# Design review: an antibody Fv against a DUF1876 domain-containing protein

Target, a DUF1876 domain-containing protein or one domain of it: MTTQHWNIDLSFEEDGTRTACKASLTGPNAPGVEGKGIARRNPGDTPDAKIGEELAAARACSELAHELVGRAAADVESHTHRPADIGM

Starting Fv, heavy and light variable domains: VH: EVQLVQSGAEVKKPGSSVKVSCKASGYTFTVPYIHWVRQAPGQSLEWIGYIHRTYGETDYNQKFKNRATLTVDNPTNTAYMELSSLRSEDTAFYYCVNFKSDSSYWGQGTLVTVSS VL: DIQLTQSPSTLSASVGDRVTITCRASESIEERVFSYFTWFQQKPGKAPKLLMYAADKLASGVPSRFSGSGSGTEFTLTISSLQPDDFATYYCQQYDNFGVSFGQGTKVEVK

The predicted pose of the binder on its target:
Amino acid sequence: MTTQHWNIDLSFEEDGTRTACKASLTGPNAPGVEGKGIARRNPGDTPDAKIGEELAAARACSELAHELVGRAAADVESHTHRPADIGM
Amino acid sequence: EVQLVQSGAEVKKPGSSVKVSCKASGYTFTVPYIHWVRQAPGQSLEWIGYIHRTYGETDYNQKFKNRATLTVDNPTNTAYMELSSLRSEDTAFYYCVNFKSDSSYWGQGTLVTVSS
Amino acid sequence: DIQLTQSPSTLSASVGDRVTITCRASESIEERVFSYFTWFQQKPGKAPKLLMYAADKLASGVPSRFSGSGSGTEFTLTISSLQPDDFATYYCQQYDNFGVSFGQGTKVEVK
């Protein structure tokens, strides 16, 4: 039995109306997948970087998870030579 | 694999509107953003905007901000691009597309012809 | 936002020629939380096809005679020995957390 570690890095940028987040997966034998999230505030709302970061991060992580499922399905298909149906 | 399938060609008169559909099928959770891009015959590619399929959030190229409207219908996995106040220079192929870091998924394109 | 300018707009070449296409960005593309630079190939009547990603990486199934380089504001696409299948229009593209930009295209045609 061995232990492996992967890391997810979240990086952010905000321009006053939008917060963007990139979620990047790294680690030994980790697939090269990433997720992106954007949170937009309505015109006239008071800026709150914490809320924007939370929403953008959640959206980025959700996309990362789905990209990872898609990679797993592709790897199963490559091994079996048949369509894969891997749900979350 | 994800497929993006668009509605058929349209012929429109100046001043009217057009609404192009883009149905996503396959594992569509990996296609959260649908971008729209157009190309007039013999001309370069032009970005119109994007919509997030789940949250409905949009952003537009300033050129189109007052005339383009992007929407989604989640039950049918279908995105829509509506362009109003059509002119002859809007004659183009309209594509829905998802851009990833190492790949892209393009619809087959929809020819919109604006003529009197 | 970011403007992409390609040169040349049209390029006449013969099979076997070395072809170089340049794309210049109006500002550095490396300042965004996510930013991607890609090259597309397009043949008449078809949607663009991804050719290069991450500026210098070949898309799946693309022959090794294609190569890309560059960073910041200046990028190049090179075809080391032009083949009949390579007569097409080439577009550079940048997309980031705020939008998408395309170059105006470079048509590579038979001399």
């Amino acid at each position: 039995m061995t232990t492996q570690h992967w890391n997810i890095d979240l990086s952010f940028e905000e321009d006053g109306t939008r917060t963007a987040c990139k979620a990047s997966l790294t680690g030994p034998n980790a697939p090269g997948v990433e997720g992106k999230g954007i949170a937009r505030r309505n015109p006239g709302d008071t800026p709150d970087a914490k809320i924007g970061e939370e929403l953008a991060a959640a959206r980025a992580c959700s996309e990362l998870a789905h990209e990872l499922v898609g990679r797993a399905a592709a790897d199963v298909e490559s091994h079996t030579h048949r369509p894969a149906d891997i749900g979350m | 694999e994800v497929q993006l399938v668009q509605s058929g060609a349209e012929v429109k008169k100046p001043g009217s509107s057009v609404k192009v559909s883009c149905k996503a099928s396959g594992y569509t959770f990996t296609v959260p953003y649908i971008h729209w891009v157009r190309q007039a015959p013999g001309q370069s590619l032009e970005w119109i905007g994007y919509i997030h399929r789940t949250y409905g959030e949009t952003d537009y190229n300033q050129k189109f901000k007052n005339r383009a409207t992007l929407t989604v219908d989640n039950p049918t996995n279908t995105a829509y691009m509506e362009l109003s106040s059509l002119r002859s220079e809007d004659t183009a192929f309209y594509y829905c597309v998802n851009f990833k870091s190492d790949s892209s998924y393009w619809g087959q394109g929809t020819l919109v012809t604006v003529s009197s | 936002d970011i403007q992409l300018t390609q040169s040349p707009s049209t390029l006449s070449a013969s099979v076997g020629d070395r072809v170089t296409i340049t794309c210049r960005a109006s500002e550095s593309i490396e300042e965004r939380v996510f930013s991607y630079f890609t090259w597309f190939q397009q043949k008449p009547g078809k949607a663009p096809k991804l050719l290069m990603y991450a500026a210098d990486k070949l898309a799946s199934g693309v022959p090794s005679r294609f190569s890309g380089s560059g960073s910041g504001t200046e990028f190049t696409l090179t075809i080391s020995s032009l083949q009949p299948d390579d007569f097409a229009t080439y577009y550079c593209q940048q997309y980031d957390n705020f939008g998408v930009s395309f170059g105006q295209g470079t048509k590579v045609e038979v001399k």

The site spans a helical stretch of the target, including Arg59, Glu63, His66 and Glu67, and a set of strands carrying Glu13, Arg18, Ala20, Lys22, Glu34, Lys36, Ile38 and Arg40. The heavy chain starts out against the helix and part of the strands, and the light chain lies on the strands. Numbering is sequential along each chain and follows no antibody scheme. All structures and binding outcomes here are computed, and none has been checked by experiment.

## 1. Heavy Tyr33 to Ser, heavy Asp59 to Asn

Heavy Tyr33 in CDR-H1 hydrogen-bonds to the backbone of target Ile38, and heavy Asp59 in CDR-H2 forms a salt bridge with target Arg18. Binding-wise, the variant is predicted to be severely impaired, and the starting design stays. The model cannot place the variant reliably. Losing a large ring and a charge pair together is the likely cause, though their shares are unknown.

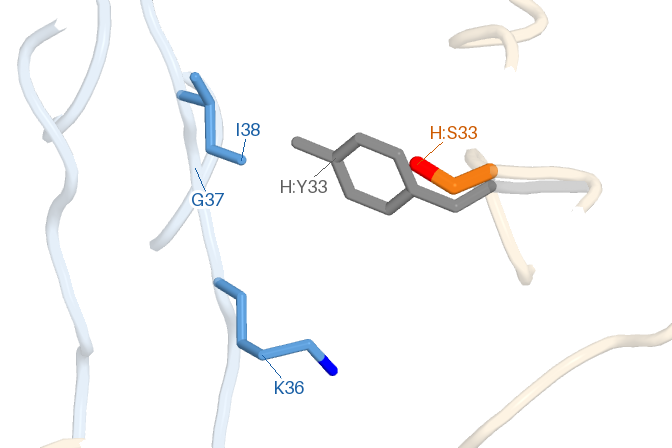
Heavy Tyr33 to Ser, overlaid on the earlier pose near target Lys36, Gly37 and Ile38, with the old side chain gray, the new one orange and target residues blue. In every panel, a dashed line is a polar contact in that particular model; some don't hold up in repeat predictions, and the text doesn't count them.

## 2. Heavy Glu57 to Leu, heavy Asp59 to Thr

These CDR-H2 acids pair with target arginines, heavy Glu57 with Arg59 and heavy Asp59 with Arg18. The predicted effect on binding is strongly negative, so both mutations are dropped. No dependable pose emerges. Neither Leu nor Thr can offset a positive charge, which probably leaves the loop poorly matched to this basic patch.

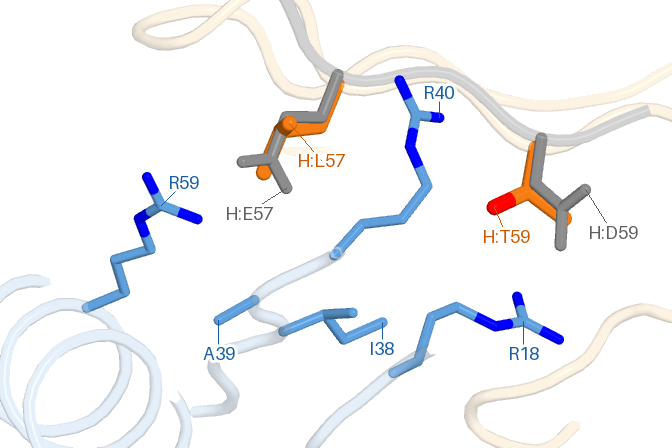
Heavy Glu57 to Leu and Asp59 to Thr, overlaid on the earlier pose near target Arg18, Arg40 and Arg59.

## 3. Heavy Tyr55 to Arg, heavy Glu57 to Tyr

Both CDR-H2 residues meet target Arg59, heavy Tyr55 by packing and heavy Glu57 through a salt bridge. On a quick pass, the pair seems to hurt predicted binding badly, and it is discarded. The pose is too uncertain to give contacts. Adding a positive charge beside an arginine while removing its acidic partner plausibly turns attraction into repulsion.

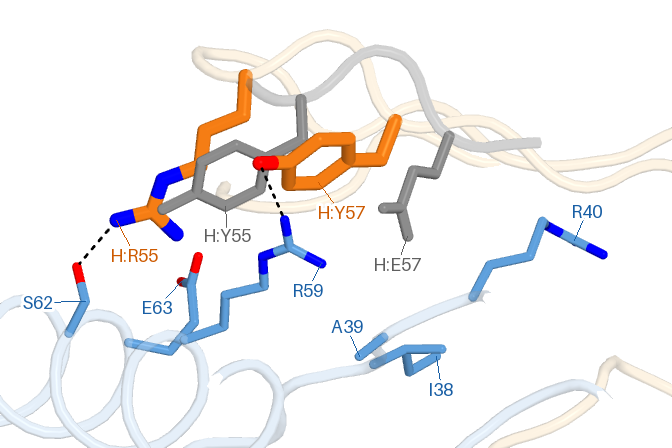
Heavy Tyr55 to Arg and Glu57 to Tyr, with target Arg40, Arg59 and Glu63.

## 4. Heavy Phe29 to Tyr, heavy Thr58 to Lys, light Asn97 to Ala

Heavy Phe29 rests against target His66, and heavy Thr58 grazes target Arg40. Light Asn97 in CDR-L3 hydrogen-bonds to target Glu13 and packs against target Ala20. In this variant, predicted recognition of the target improves over the running best, and all three mutations carry forward.

Heavy Tyr29 and Lys58 keep their predecessors' contacts, while light Ala97 only brushes the strands. Light Val33 shifts from target Phe12 and Ala20 to Lys22, gaining a backbone hydrogen bond, and heavy Glu57 loses its bridge to target Arg59. The smaller alanine may let the light loops settle differently, but no mutation is tested alone.

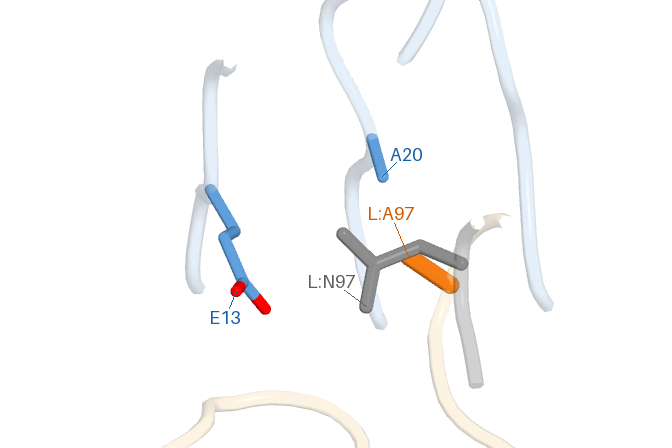
Light Asn97 to Ala, with target Glu13 and Ala20.

## 5. Heavy Asp59 to Glu, light Asp96 to Ser, light Phe98 to Tyr

Heavy Asp59 now bridges target Arg18 and Arg40. In CDR-L3, light Asp96 skims target Lys36, and light Phe98 lies against target Arg18, Ala20 and Ile38. If these mutations go ahead, the running best is expected to remain the better binder, so they are left out.

Heavy Glu59 keeps both bridges, but light Ser96 has no steady contact. Light Tyr98 leaves target Ala20 and Ile38 for Glu13 and Asp15, and heavy Tyr50 also loses target Ile38. Reduced nonpolar packing and one less acid near target Lys36 could both contribute.

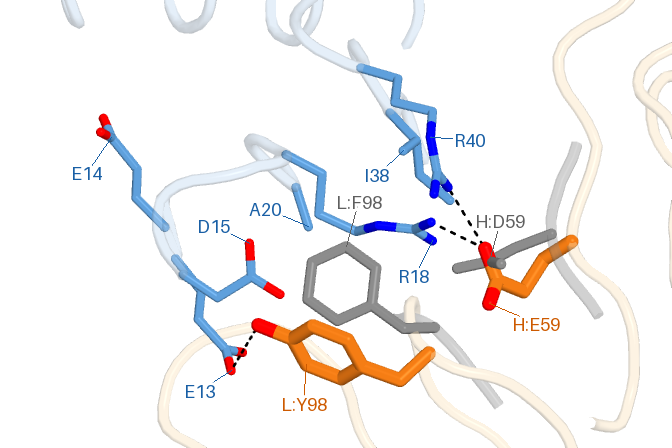
Light Phe98 to Tyr and heavy Asp59 to Glu, with target Glu13, Asp15, Arg18, Ala20, Ile38 and Arg40.

## 6. Heavy Pro32 to Asn, heavy Tyr33 to Phe

In CDR-H1, heavy Pro32 sits against target Glu63. Heavy Tyr33 covers target Lys36 and Ile38 and hydrogen-bonds to the Lys36 backbone. The variant's predicted affinity probably rises above that of the running best, and both mutations are kept.

Heavy Asn32 hydrogen-bonds to target Glu63, which proline cannot do, and heavy Phe33 retains the packing without the hydroxyl. Heavy Tyr27 gains a bond to the backbone of target His66, and heavy Tyr50 one to target Arg18. The ring appears to be what matters at heavy 33, and the added polar contacts may explain the gain.

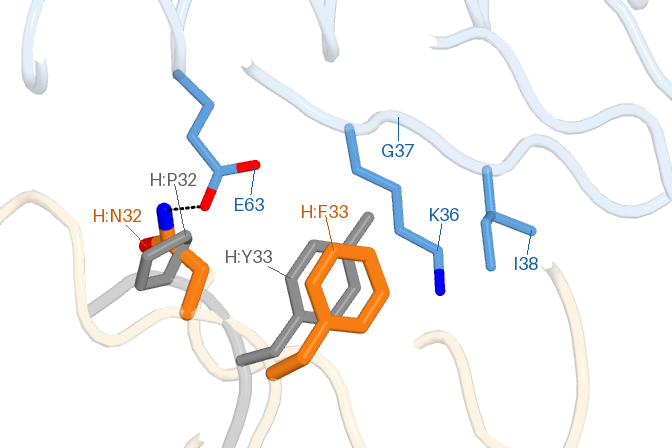
Heavy Pro32 to Asn and Tyr33 to Phe, with target Lys36, Ile38 and Glu63.

## 7. Heavy Phe33 to Tyr, heavy Ser101 to Arg

Heavy Phe33 packs against target Lys36 and Ile38, and heavy Ser101 in CDR-H3 lightly touches target Glu34. Binding-wise, the variant is modelled as impaired, and the running best stands.

Heavy Tyr33 bonds to the backbone of target Lys36 and Ile38. Heavy Arg101 lies along target Glu34 and bonds to the backbone of target Gly32, while heavy Tyr50 loses its bond to target Arg18. The contacts do not explain the decline, although burying polar groups can cost more than their hydrogen bonds return.

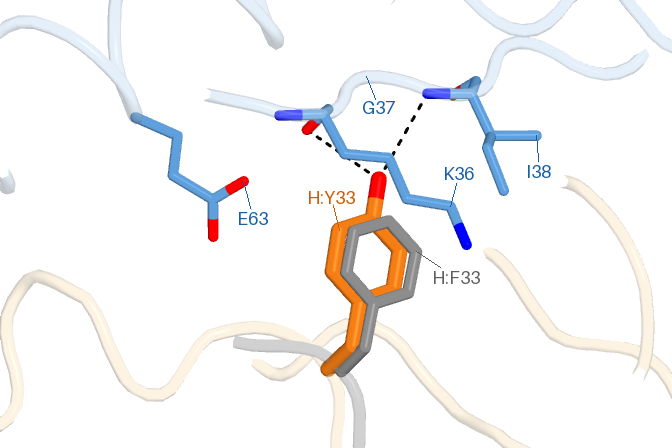
Heavy Phe33 to Tyr, with target Lys36, Gly37, Ile38 and Glu63.

## 8. Light Glu31 to Lys, light Asp96 to Glu

Light Glu31 in CDR-L1 has no steady target contact, and light Asp96 only skims target Lys36. The computed effect on binding is positive, and this variant becomes the running best.

Light Lys31 also makes no steady contact. Light Glu96 hydrogen-bonds to target Lys36 through its backbone, and light Tyr95 gains a bond to the same lysine. Better seating of CDR-L3 around it is a plausible reason, though the charge reversal at light 31 could act at a distance.

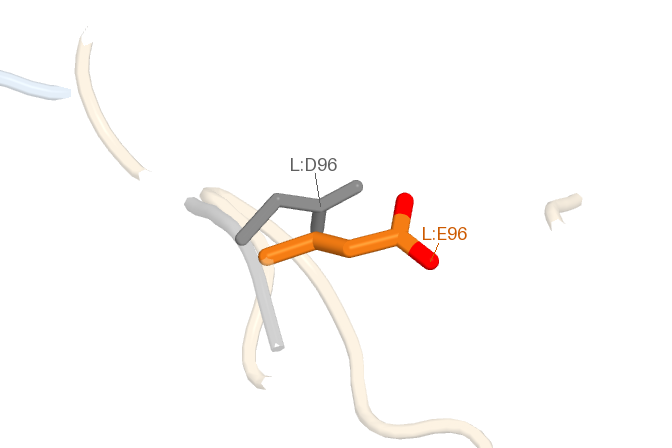
Light Asp96 to Glu, with no target residue near enough to be drawn.

## 9. Heavy Lys58 to Ala, light Arg32 to Lys

Heavy Lys58 makes a backbone hydrogen bond to target Arg40, and light Arg32 in CDR-L1 grazes target Glu13. At a quick pass, the pair seems neutral for predicted binding, and it is not adopted.

Heavy Ala58 only brushes target Arg40, but heavy Glu57 packs against that arginine and regains its bridge to target Arg59, perhaps compensating. Light Lys32 keeps both the charge and the faint contact. Neither original side chain looks essential.

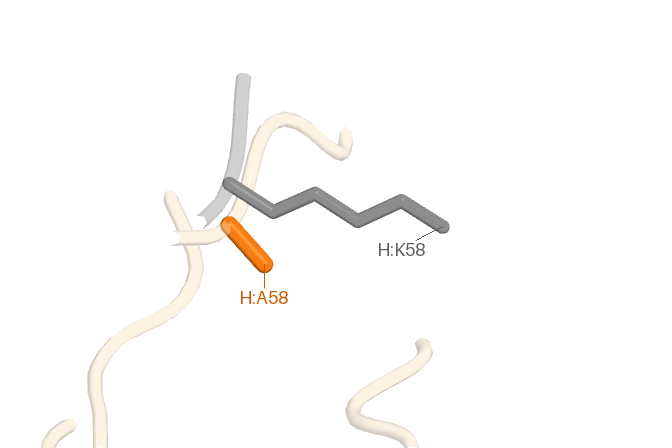
Heavy Lys58 to Ala, with no target residue close enough to appear.

## 10. Heavy His52 to Asp, light Arg32 to Lys

Heavy His52 in CDR-H2 has no steady target contact, and light Arg32 just reaches target Glu13. Predicted recognition of the target is about equal to that of the running best, which is retained.

Neither replacement adds a contact, as might be expected of peripheral positions. The hydrogen bonds from heavy Asn32 to target Glu63 and heavy Ser101 to target Glu34 disappear, so these bonds seem dispensable here.

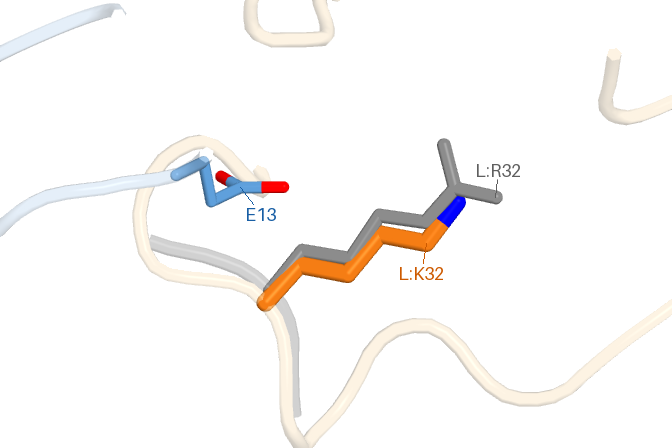
Light Arg32 to Lys, with target Glu13.

## 11. Light Val33 to Ile, light Ala97 to Asp

Light Val33 in CDR-L1 packs against target Ser11, Glu13 and Lys22, with backbone hydrogen bonds to the last two. Light Ala97 touches target Glu13 and bonds to target Lys36 through its backbone. With these mutations in place, the running best is predicted to be the better binder, and it stays.

Light Asp97 puts a negative charge beside target Glu13. Light Ile33 spreads onto target Phe12, Ala20 and Cys21, but both it and light Phe34 lose their backbone bonds to target Glu13. Repulsion and a displaced CDR-L1 are both credible causes.

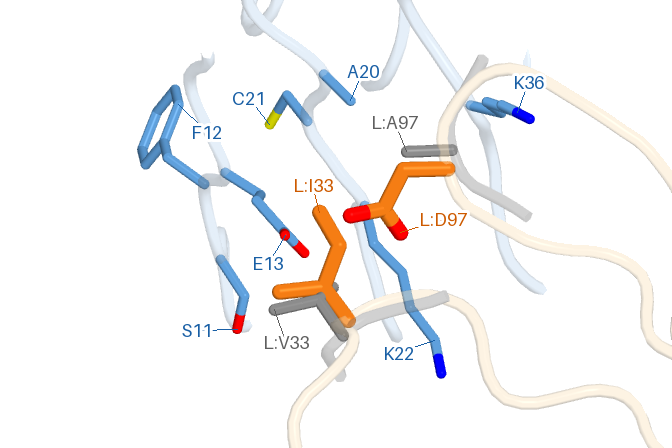
Light Val33 to Ile and Ala97 to Asp, with target Ser11, Glu13, Ala20, Lys22 and Lys36.

## 12. Light Phe34 to Asn, light Glu96 to Tyr

Light Phe34 in CDR-L1 covers target Ala20, Cys21, Lys22 and Lys36, and its backbone bonds to target Glu13. The backbone of light Glu96 bonds to target Lys36. Computed affinity probably sinks far below that of the running best, and neither mutation is kept.

Light Asn34 touches only target Lys22, whereas light Tyr96 preserves the backbone bond. The loss of broad aromatic cover over the strands is the likelier cause, though removing the acid at light 96 may add to it.

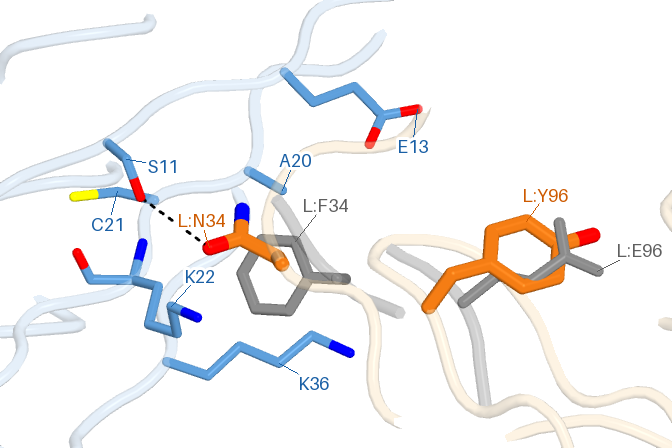
Light Phe34 to Asn and Glu96 to Tyr, with target Glu13, Ala20, Cys21, Lys22 and Lys36.

## 13. Heavy Ser101 to Lys, light Arg32 to Lys

Heavy Ser101 hydrogen-bonds to target Glu34, and light Arg32 brushes target Glu13. Binding-wise, the variant is predicted to be essentially unchanged, so the running best remains.

Light Lys32 again makes only faint contact. Heavy Lys101 lies along target Glu34 and bonds to the target Gly32 backbone, with no salt bridge, apparently an even trade. Arginine makes the same contacts in step 7, hinting that heavy Tyr33 is the liability there, although Arg and Lys need not behave alike.

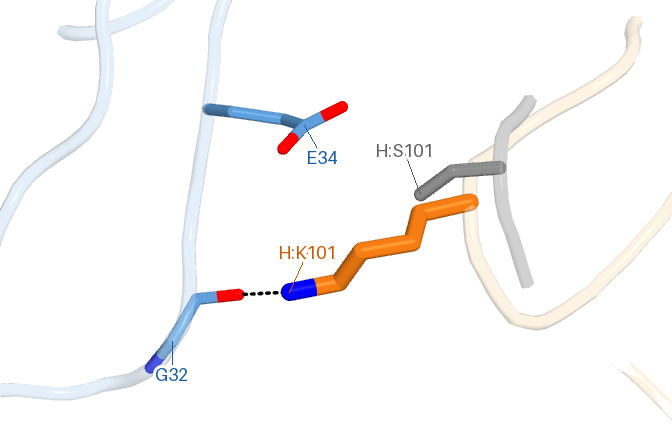
Heavy Ser101 to Lys, with target Gly32 and Glu34.

## 14. Light Arg32 to Asn, light Phe98 to Glu

Light Arg32 makes marginal contact with target Glu13, while light Phe98 lies across target Arg18, Thr19, Ala20 and Ile38. The modelled effect on binding is sharply negative, and the pair is set aside.

The model finds no trustworthy pose. Glutamate probably cannot replace a ring over nonpolar Ala20 and Ile38 of the target, in keeping with the tyrosine result in step 5. The lost charge at light 32 may also matter.

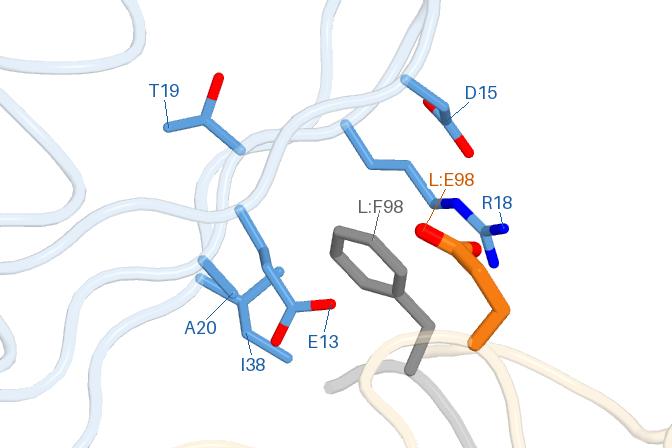
Light Phe98 to Glu, overlaid on the earlier pose near target Glu13, Asp15, Arg18, Ala20 and Ile38.

## 15. Light Val33 to Gly, light Tyr95 to Ser

Light Val33 holds target Ser11, Glu13 and Lys22 through packing and backbone bonds, and light Tyr95 in CDR-L3 hydrogen-bonds to target Lys36. A quick pass suggests the pair greatly harms predicted binding, and the running best is kept.

No reliable arrangement of the complex results. Glycine removes the packing side chain and may loosen the loop, while serine is probably too short to reach the target lysine.

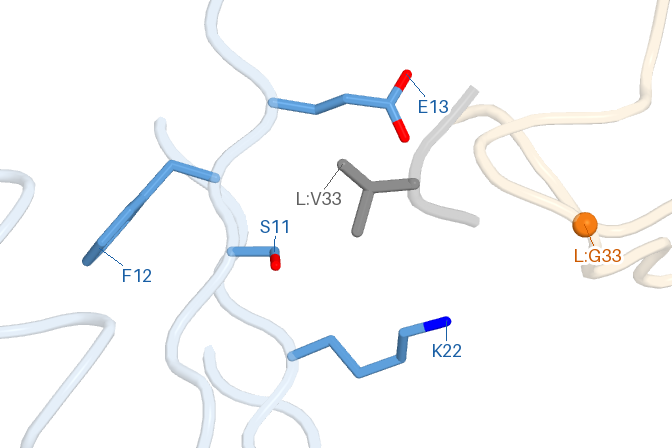
Light Val33 to Gly, overlaid on the earlier pose near target Ser11, Phe12, Glu13 and Lys22.

## 16. Heavy Lys58 to Gln, light Ala97 to His

Heavy Lys58 bonds to target Arg40 through its backbone. Light Ala97 touches target Glu13 and makes a backbone bond to target Lys36. Predicted recognition is far poorer than in the running best, so neither mutation carries forward.

Heavy Gln58 keeps its bond. Light His97 hydrogen-bonds to target Glu13 and packs against target Ala20, but loses the Lys36 bond. Heavy Tyr27 also slides from target His66 and Gly70 toward Ala73 and Glu77. Since heavy 58 tolerates alanine in step 9, the bulkier histidine is the main suspect, perhaps tilting the whole Fv.

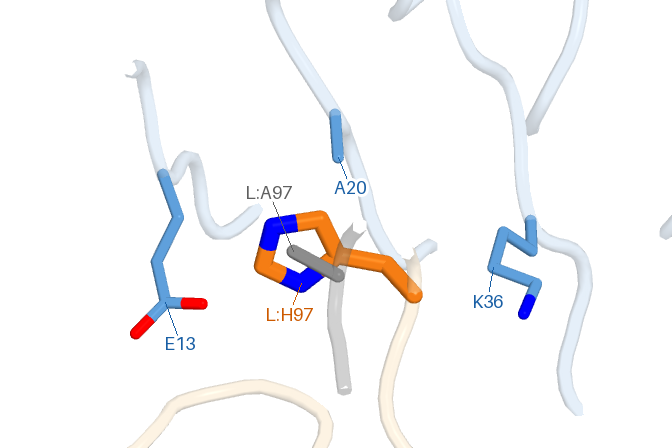
Light Ala97 to His, with target Glu13, Ala20 and Lys36.

## 17. Heavy Tyr29 to Leu, heavy Lys100 to Tyr

Heavy Tyr29 rests on target His66, and heavy Lys100 in CDR-H3 forms a salt bridge with target Glu67. If both mutations go ahead, the running best is expected to bind better than the variant, and it stays.

Heavy Leu29 still touches target His66. Heavy Tyr100 packs against target Glu67 and bonds to the backbone of target Glu34. That likely fails to replace the charge pair, though losing the ring at heavy 29 could contribute.

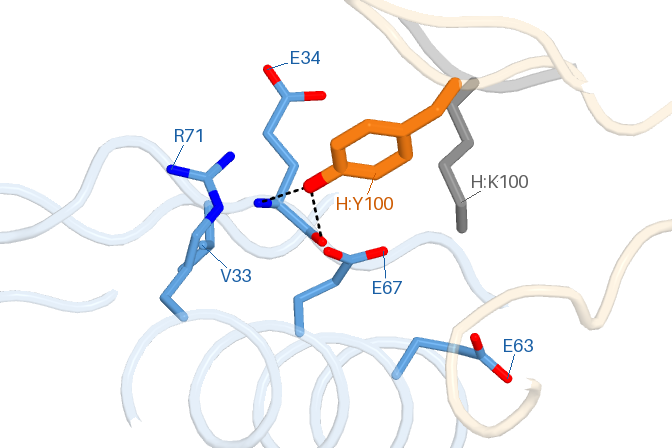
Heavy Lys100 to Tyr, with target Glu34, Glu63, Glu67 and Arg71.

## The resulting design

The overall best is the step 8 design: VH: EVQLVQSGAEVKKPGSSVKVSCKASGYTYTVNFIHWVRQAPGQSLEWIGYIHRTYGEKDYNQKFKNRATLTVDNPTNTAYMELSSLRSEDTAFYYCVNFKSDSSYWGQGTLVTVSS VL: DIQLTQSPSTLSASVGDRVTITCRASESIEKRVFSYFTWFQQKPGKAPKLLMYAADKLASGVPSRFSGSGSGTEFTLTISSLQPDDFATYYCQQYEAFGVSFGQGTKVEVK

It carries heavy Phe29 to Tyr, Pro32 to Asn, Tyr33 to Phe and Thr58 to Lys, plus light Glu31 to Lys, Asp96 to Glu and Asn97 to Ala. It is predicted to bind far better than the start, with a confidently modelled interface.

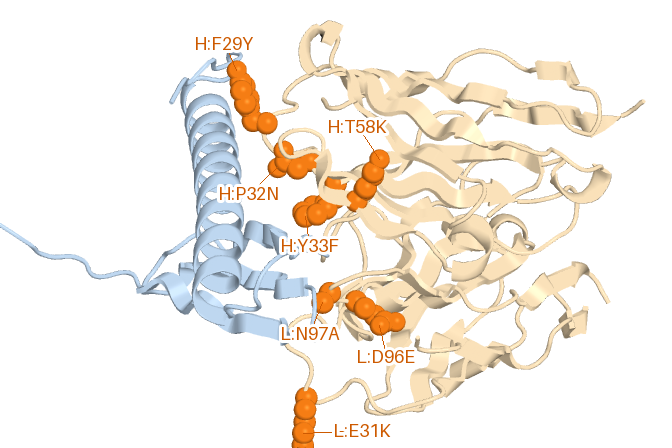
The final complex, with the target pale blue, the binder pale orange and side chains that differ from the start as orange spheres.

## What the target wants

Because mutations come in groups, the preferences at single positions are inferences. On the strands, the predictions favor phenylalanine at heavy 33, light 34 and light 98, covering target Ala20, Ile38 and the long side chains of Lys22 and Lys36. They favor valine at light 33, where CDR-L1 makes backbone bonds to target Glu13 and Lys22. Around target Lys36, the preferred CDR-L3 has Tyr95, Glu96 and a small, uncharged Ala97.

The predictions also favor complementary charges: acids at heavy 57 and 59 facing target Arg18 and Arg40, and heavy Lys100 against target Glu67. Along the helix, the favored design sets heavy Tyr27 and Tyr29 at target His66, heavy Asn32 at target Glu63 and heavy Tyr55 at target Arg59. Heavy 52, 58 and 101 and light 32 accept some substitutions with no predicted gain.

The models disfavor replacing the central rings with small or charged residues, removing the CDR-H2 acids, adding bulk at light 97, and placing like charges beside target Arg59 or Glu13. An extra hydrogen bond does not by itself signal better predicted binding.